Side-chain edits in a minibinder against a Gemmatimonadota PadR domain protein

The target is a transcription regulator PadR N-terminal domain-containing protein from Gemmatimonadota, possibly a single domain of it: MLLVLSTLRERAKHGYQIALDIESESNGLFRFRHGTLYPILHRLESEGLIEGDWTREGDGRRKKEYRLTAKGRRHLSGETDRVEAIVMRFLHVIRGAGGAPA

The starting design is an 88-residue minibinder: PSPAERRRNREIVRLGFEILGKILETAIKVANAEPEDVARTYREGRAEIDRLIDRLAPLNPEAAGIGHELAEALVYKPSEALIESLQQ

Predicted complex (target, then binder):
Amino acid sequence: MLLVLSTLRERAKHGYQIALDIESESNGLFRFRHGTLYPILHRLESEGLIEGDWTREGDGRRKKEYRLTAKGRRHLSGETDRVEAIVMRFLHVIRGAGGAPA
Amino acid sequence: PSPAERRRNREIVRLGFEILGKILETAIKVANAEPEDVARTYREGRAEIDRLIDRLAPLNPEAAGIGHELAEALVYKPSEALIESLQQ
Repeated sequence: MLLVLSTLRERAKHGYQIALDIESESNGLFRFRHGTLYPILHRLESEGLIEGDWTREGDGRRKKEYRLTAKGRRHLSGETDRVEAIVMRFLHVIRGAGGAPA
Repeated sequence: PSPAERRRNREIVRLGFEILGKILETAIKVANAEPEDVARTYREGRAEIDRLIDRLAPLNPEAAGIGHELAEALVYKPSEALIESLQQ
């Protein structure tokens, strides 16, 4: 999902931080549940778009930290461009610039 | 432009933005849904989007086609594997 990949653009993050950053950047509109977010992370990892590394927290718990792969960066850039183009085409056509039948 | 043409163009624009709004609404609802509700939330939102696109198609078939592309690109579709994982 582009929101998850976008939050990893600048740095690696733990899963909980990914959820918090998406919520913050969307002004509370997107609040991923843990039960929904982690399957998405697993899917992205299986596709090679992100990779995880286990780290230890100060309390001894293990948390998985995720980062974009090179493939993930290319996918994010390509999908962002594609989505933008689709949106621009849609707006262009509904405004009548695409040659409405007269 | 003729008065009829202006009404048609206004309706195309109105439906276009209504479709965009429903797509965003559905994306938010799916993202915020409890795991057991994800599939239902997707199906319901998708059905509403499709109904709006069907209303747009007679007015501007090209716009209707692009509307389907937008819904596919922007609304997360839960996979069968994801649905089973969430229900387990």

The site is largely helical and nonpolar. Binder helices 1 and 3 cover target Ile86, Phe90, Val93 and Ile94, while the end of helix 1 meets the target loop from Leu29 to Arg33. Helix 3 also reaches target Pro39 and Ile40. All structures and binding outcomes here are predictions from a modeled interface, not measurements.

The first mutant, p.Tyr76Leu, makes essentially no difference to predicted complex formation, so the starting design remains the current lead. Both side chains rest against target Ile40 from helix 3, suggesting that this contact needs neither ring nor hydroxyl.

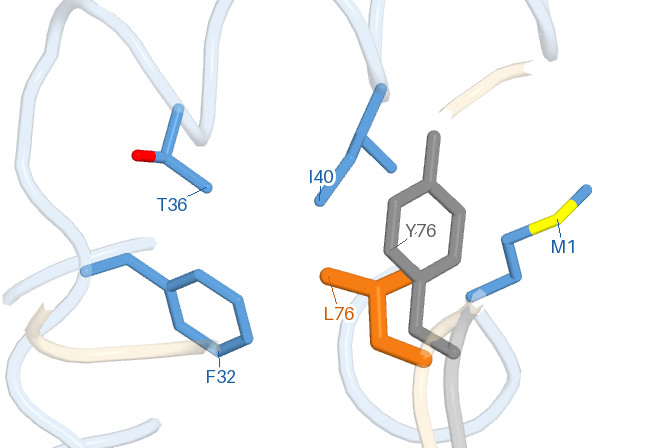
The p.Tyr76Leu edit, old side chain gray and new orange, with target Met1, Phe32, Thr36 and Ile40 in blue. Dashes in these pictures mark polar contacts in a single prediction; the text goes by what most predictions agree on, which may be fewer bonds.

Mutant p.Gly16Ile is predicted to bind far more tightly and becomes the current lead. Glycine in helix 1 only grazes target Phe90 and Ile94, whereas isoleucine packs against both and Val93. The added nonpolar surface plausibly helps in this background, although binder Ile12, Phe17 and Glu62 lose contacts with the same target helix.

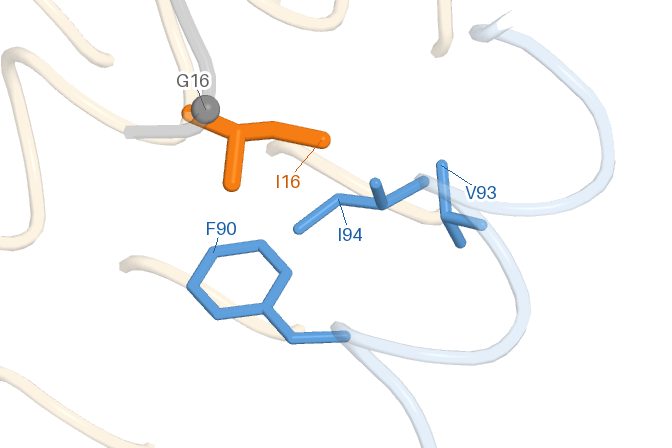
The p.Gly16Ile edit beside target Phe90, Val93 and Ile94.

With p.Glu69Met, p.Leu70Asn and p.Leu86Ile, predicted affinity falls far below that of the current lead. In helix 3, binder Glu69 pairs with target Arg89, Leu70 covers target Ile86 and Phe90, and Leu86 touches target Pro39. The mutant cannot be placed reliably; the lost charge or the polar asparagine may contribute, but neither is isolated.

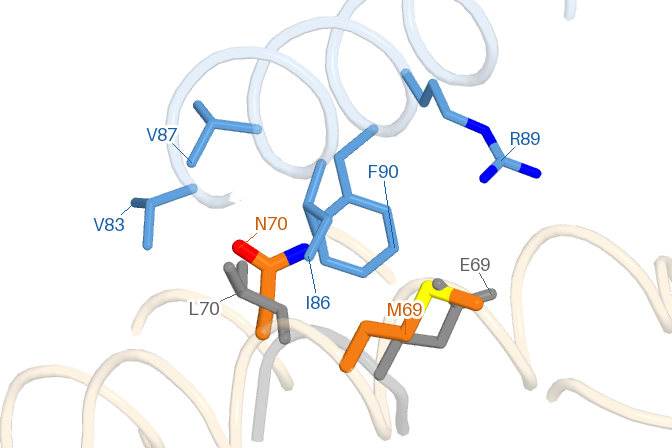
The p.Leu70Asn and p.Glu69Met edits with target Ile86, Arg89 and Phe90.

For p.Ala31Glu, the predicted consequence is a large loss in complex formation. The alanine, late in helix 1, sits against target Phe30 and Phe32. No dependable bound structure emerges, but a carboxylate probably suits these aromatic neighbors poorly.

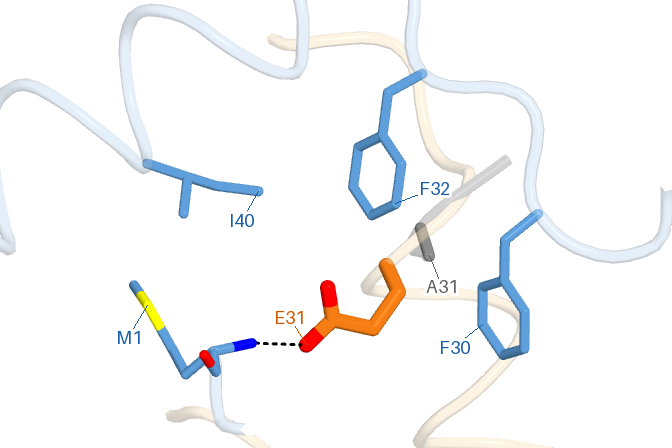
The p.Ala31Glu edit near target Phe30 and Phe32.

Mutant p.Glu34Tyr is expected to bind much more loosely than the current lead. The glutamate, in a binder loop, forms a salt bridge with target Arg33 that neutral tyrosine cannot make. That may matter in this background, but the mutant's placement is too uncertain to tell.

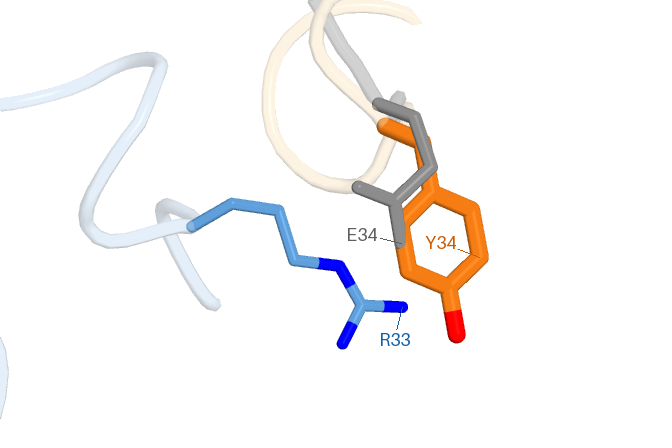
The p.Glu34Tyr edit beside target Arg33.

Combining p.Glu34Tyr, p.Gly67Phe and p.Ser85Trp sharply decreases predicted affinity. Besides removing the charge facing target Arg33, it puts large rings in helix 3, where Gly67 skims target Phe90 and Ser85 touches target Pro39. Crowding is possible, but there is no trustworthy complex to show it.

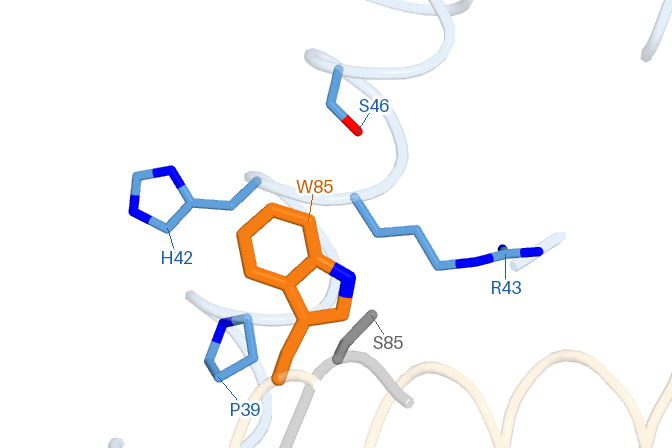
The p.Ser85Trp edit with target Pro39, His42, Arg43 and Ser46.

Together, p.Asn9Thr, p.Ile28Val and p.Leu74Gln bring a large predicted loss in complex formation. In the current lead, Asn9 touches target Ala97, Ile28 meets target Leu29 and Phe30, and Leu74 meets target Val83. The last two edits shorten a nonpolar side chain and make another polar, but the new contacts are uncertain and the cause unresolved.

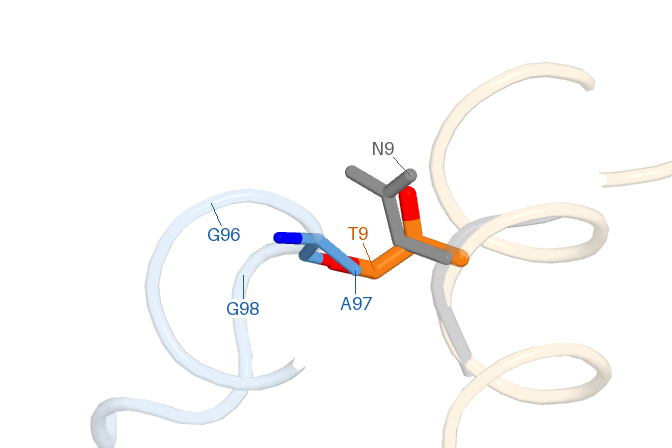
The p.Asn9Thr edit near target Gly96, Ala97 and Gly98.

Mutant p.Ile16Asn is predicted to bind far more loosely than the current lead and has no well-defined bound position. Isoleucine lies against target Phe90, Val93 and Ile94, where an amide would presumably shed water without finding hydrogen-bond partners.

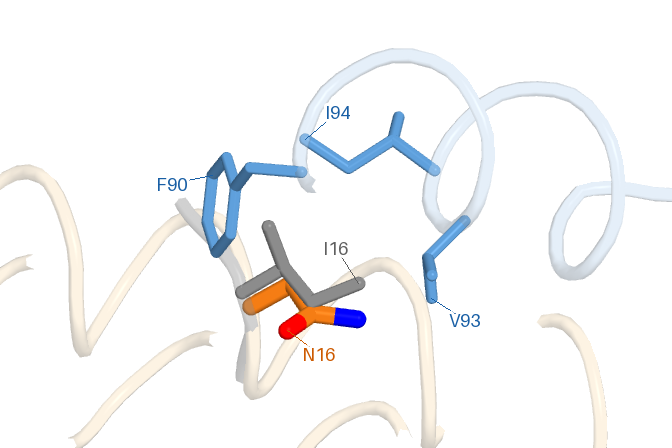
The p.Ile16Asn edit with target Phe90, Val93 and Ile94.

With p.Ala31Leu, computed affinity decreases. Leucine keeps alanine's contacts with target Phe30 and Phe32, but target Thr36 exchanges packing with binder Pro35 for a backbone hydrogen bond with binder Ala33. The extra bulk may shift this region, a milder disturbance than glutamate's charge.

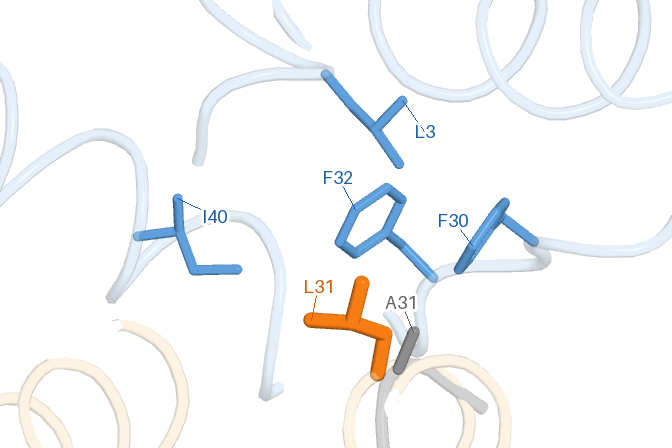
The p.Ala31Leu edit among target Leu3, Phe30, Phe32 and Ile40.

The modeled consequence of p.Asn32Met is a large loss in complex formation. From the end of helix 1, asparagine hydrogen-bonds to the backbone of target Leu29 and Arg31. Methionine lacks the amide, which may explain why the mutant finds no convincing fit.

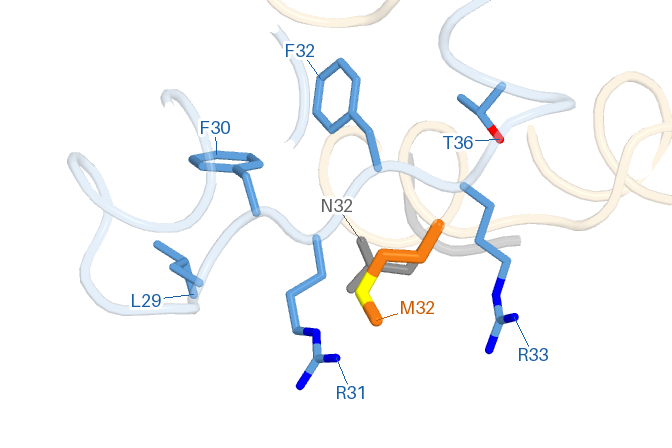
The p.Asn32Met edit beside target Leu29 through Arg33.

Mutant p.Ala81Phe is predicted to bind more tightly and becomes the current lead, retaining Ile16. Alanine in helix 3 touches target Met1 and Arg43, with a backbone hydrogen bond to the latter. Phenylalanine keeps these and reaches target Ile40 and Leu44, apparently filling nonpolar space beyond a methyl group's reach.

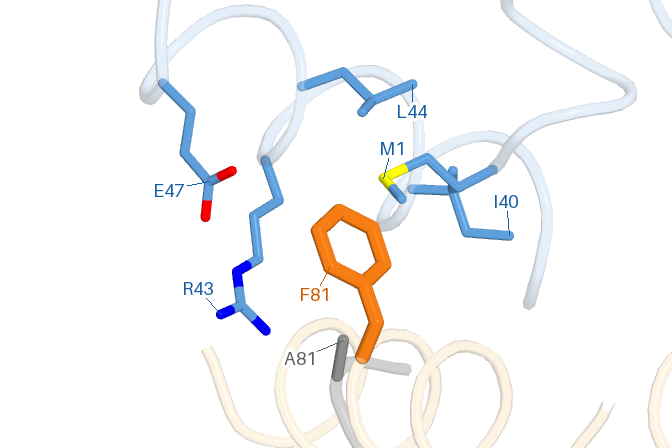
The p.Ala81Phe edit with target Met1, Ile40, Arg43 and Leu44.

With p.Ile66Val, predicted affinity decreases relative to the current lead. This helix 3 position still contacts target Arg89 and Phe90 and adds target Ile86, while binder Ala63 gains target Val93. The contacts do not explain the decline.

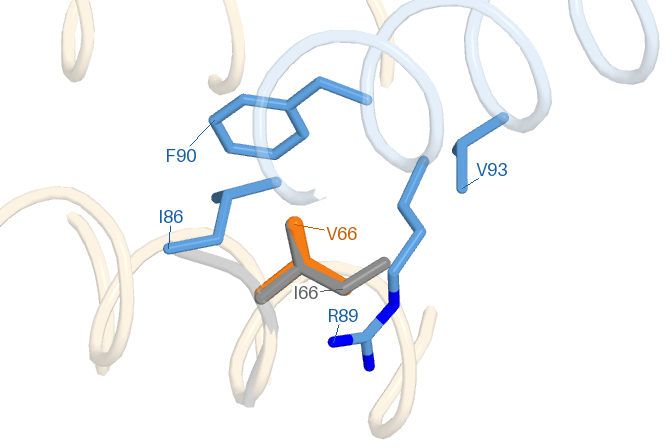
The p.Ile66Val edit near target Ile86, Arg89, Phe90 and Val93.

For p.Glu69Tyr, the prediction is a large loss in complex formation. Glutamate lies against target Ile86 and forms a salt bridge with target Arg89, whereas tyrosine hardly engages either. Losing both packing and charge pairing is the likely cause.

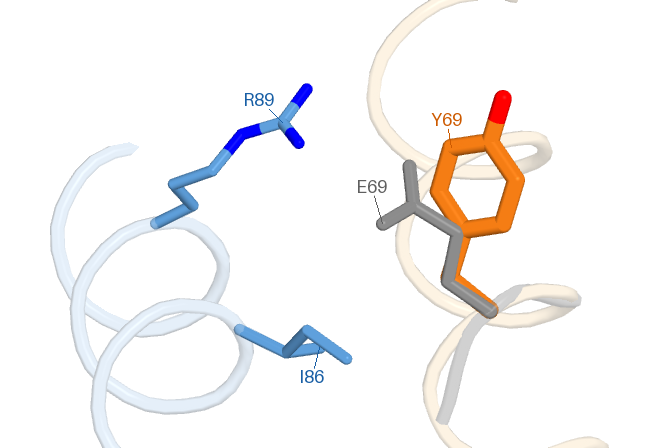
The p.Glu69Tyr edit beside target Ile86 and Arg89.

The mutant carrying p.Leu20Ala, p.Ile28Leu and p.Glu69Gly is expected to bind far more loosely. Binder Ala20 still touches target Phe90, and Leu28 keeps target Leu29 and Phe30, though binder Ala27 and Asn32 lose packing on that loop. Binder Gly69 gives up the bridge to target Arg89, echoing the tyrosine edit, but its share of the loss cannot be separated.

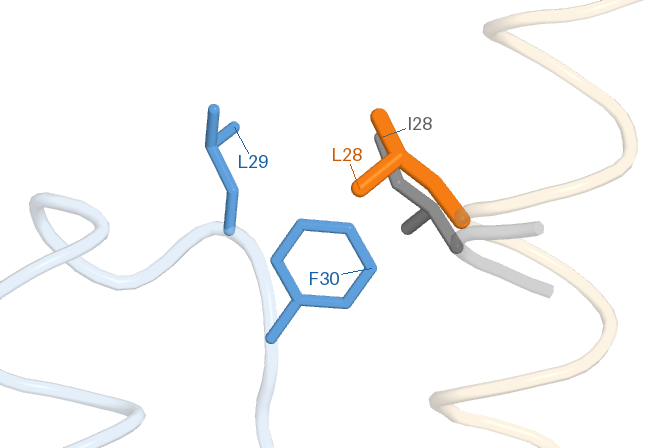
The p.Ile28Leu edit with target Leu29 and Phe30.

With p.Ile66Phe, modeled affinity decreases. The ring keeps target Arg89 and Phe90 and adds target Val93, so the contacts give no clear reason. Since smaller and larger replacements both fall short, isoleucine's shape may simply fit better.

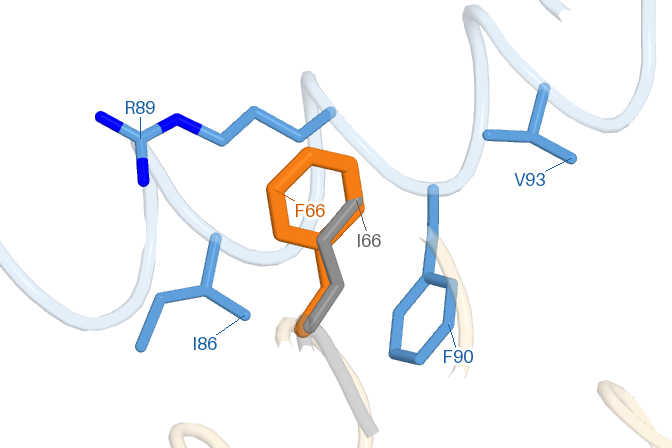
The p.Ile66Phe edit among target Ile86, Arg89, Phe90 and Val93.

Together, p.Ile16Gly, p.Glu34Tyr and p.Ser85Ala give a predicted gain in complex formation, and this mutant becomes the current lead. Glycine largely releases target Phe90 and Ile94, but binder Ile12, Phe17 and Glu62 regain target Ile94, Leu91 and Val93, respectively, which may compensate. Binder Tyr34 rests on target Arg33 without a salt bridge, and Ala85 keeps serine's contacts with target Pro39 and Arg43. No edit can take sole credit. Earlier single edits favor Ile16 and Glu34, so their value appears to depend on the surrounding sequence, which now includes Phe81.

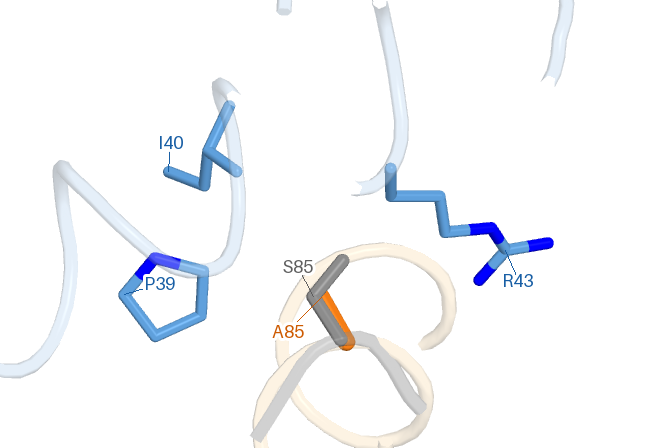
The p.Ser85Ala edit with target Pro39, Ile40 and Arg43.

With p.Gly67Tyr, p.Phe81Tyr and p.Ala85Asp, predicted affinity drops far below that of the current lead. These helix 3 edits add bulk near target Phe90, a hydroxyl near target Met1 and Leu44, and a charge near target Pro39 and Arg43. Any could interfere, and the bound arrangement is too doubtful to say which.

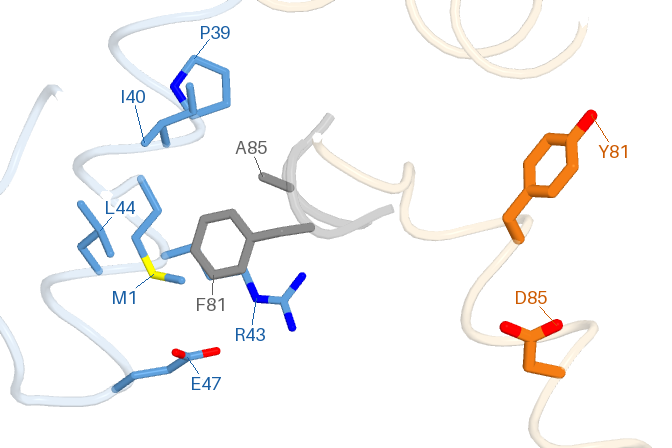
The p.Phe81Tyr and p.Ala85Asp edits, overlaid on the current lead's pose, with target Met1, Pro39, Arg43 and Leu44.

The best design overall carries p.Glu34Tyr, p.Ala81Phe and p.Ser85Ala, has a confidently modeled interface, and is predicted to bind far better than the start: PSPAERRRNREIVRLGFEILGKILETAIKVANAYPEDVARTYREGRAEIDRLIDRLAPLNPEAAGIGHELAEALVYKPSEFLIEALQQ

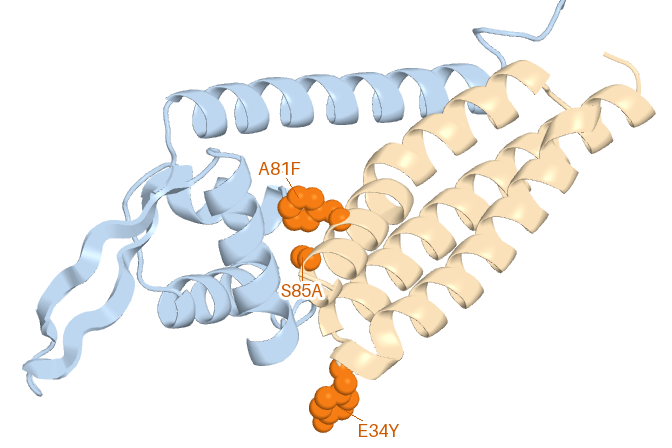
The final complex, target pale blue and binder pale orange, with side chains that differ from the start as orange spheres.

The predictions favor nonpolar coverage of the target helix from Val83 to Ile94, supplied by binder Ile12, Phe17, Leu20, Ile66, Leu70 and Leu74, with binder Glu69 pairing with target Arg89. At the target loop, they favor a small nonpolar residue at binder position 31 and a hydrogen-bonding asparagine at 32, supported by Ile28. Near target Met1, Arg43 and Leu44, they favor phenylalanine at binder position 81; alongside it, binder Ala85 touches target Pro39 and binder Glu84 forms a salt bridge with target Arg43.

Binder position 16 accepts isoleucine or glycine, and position 34 glutamate or tyrosine, depending on context. The predictions argue against asparagine at 16, negative charge or bulk at 31, removing the amide at 32, resizing Ile66, and giving up the acid at 69.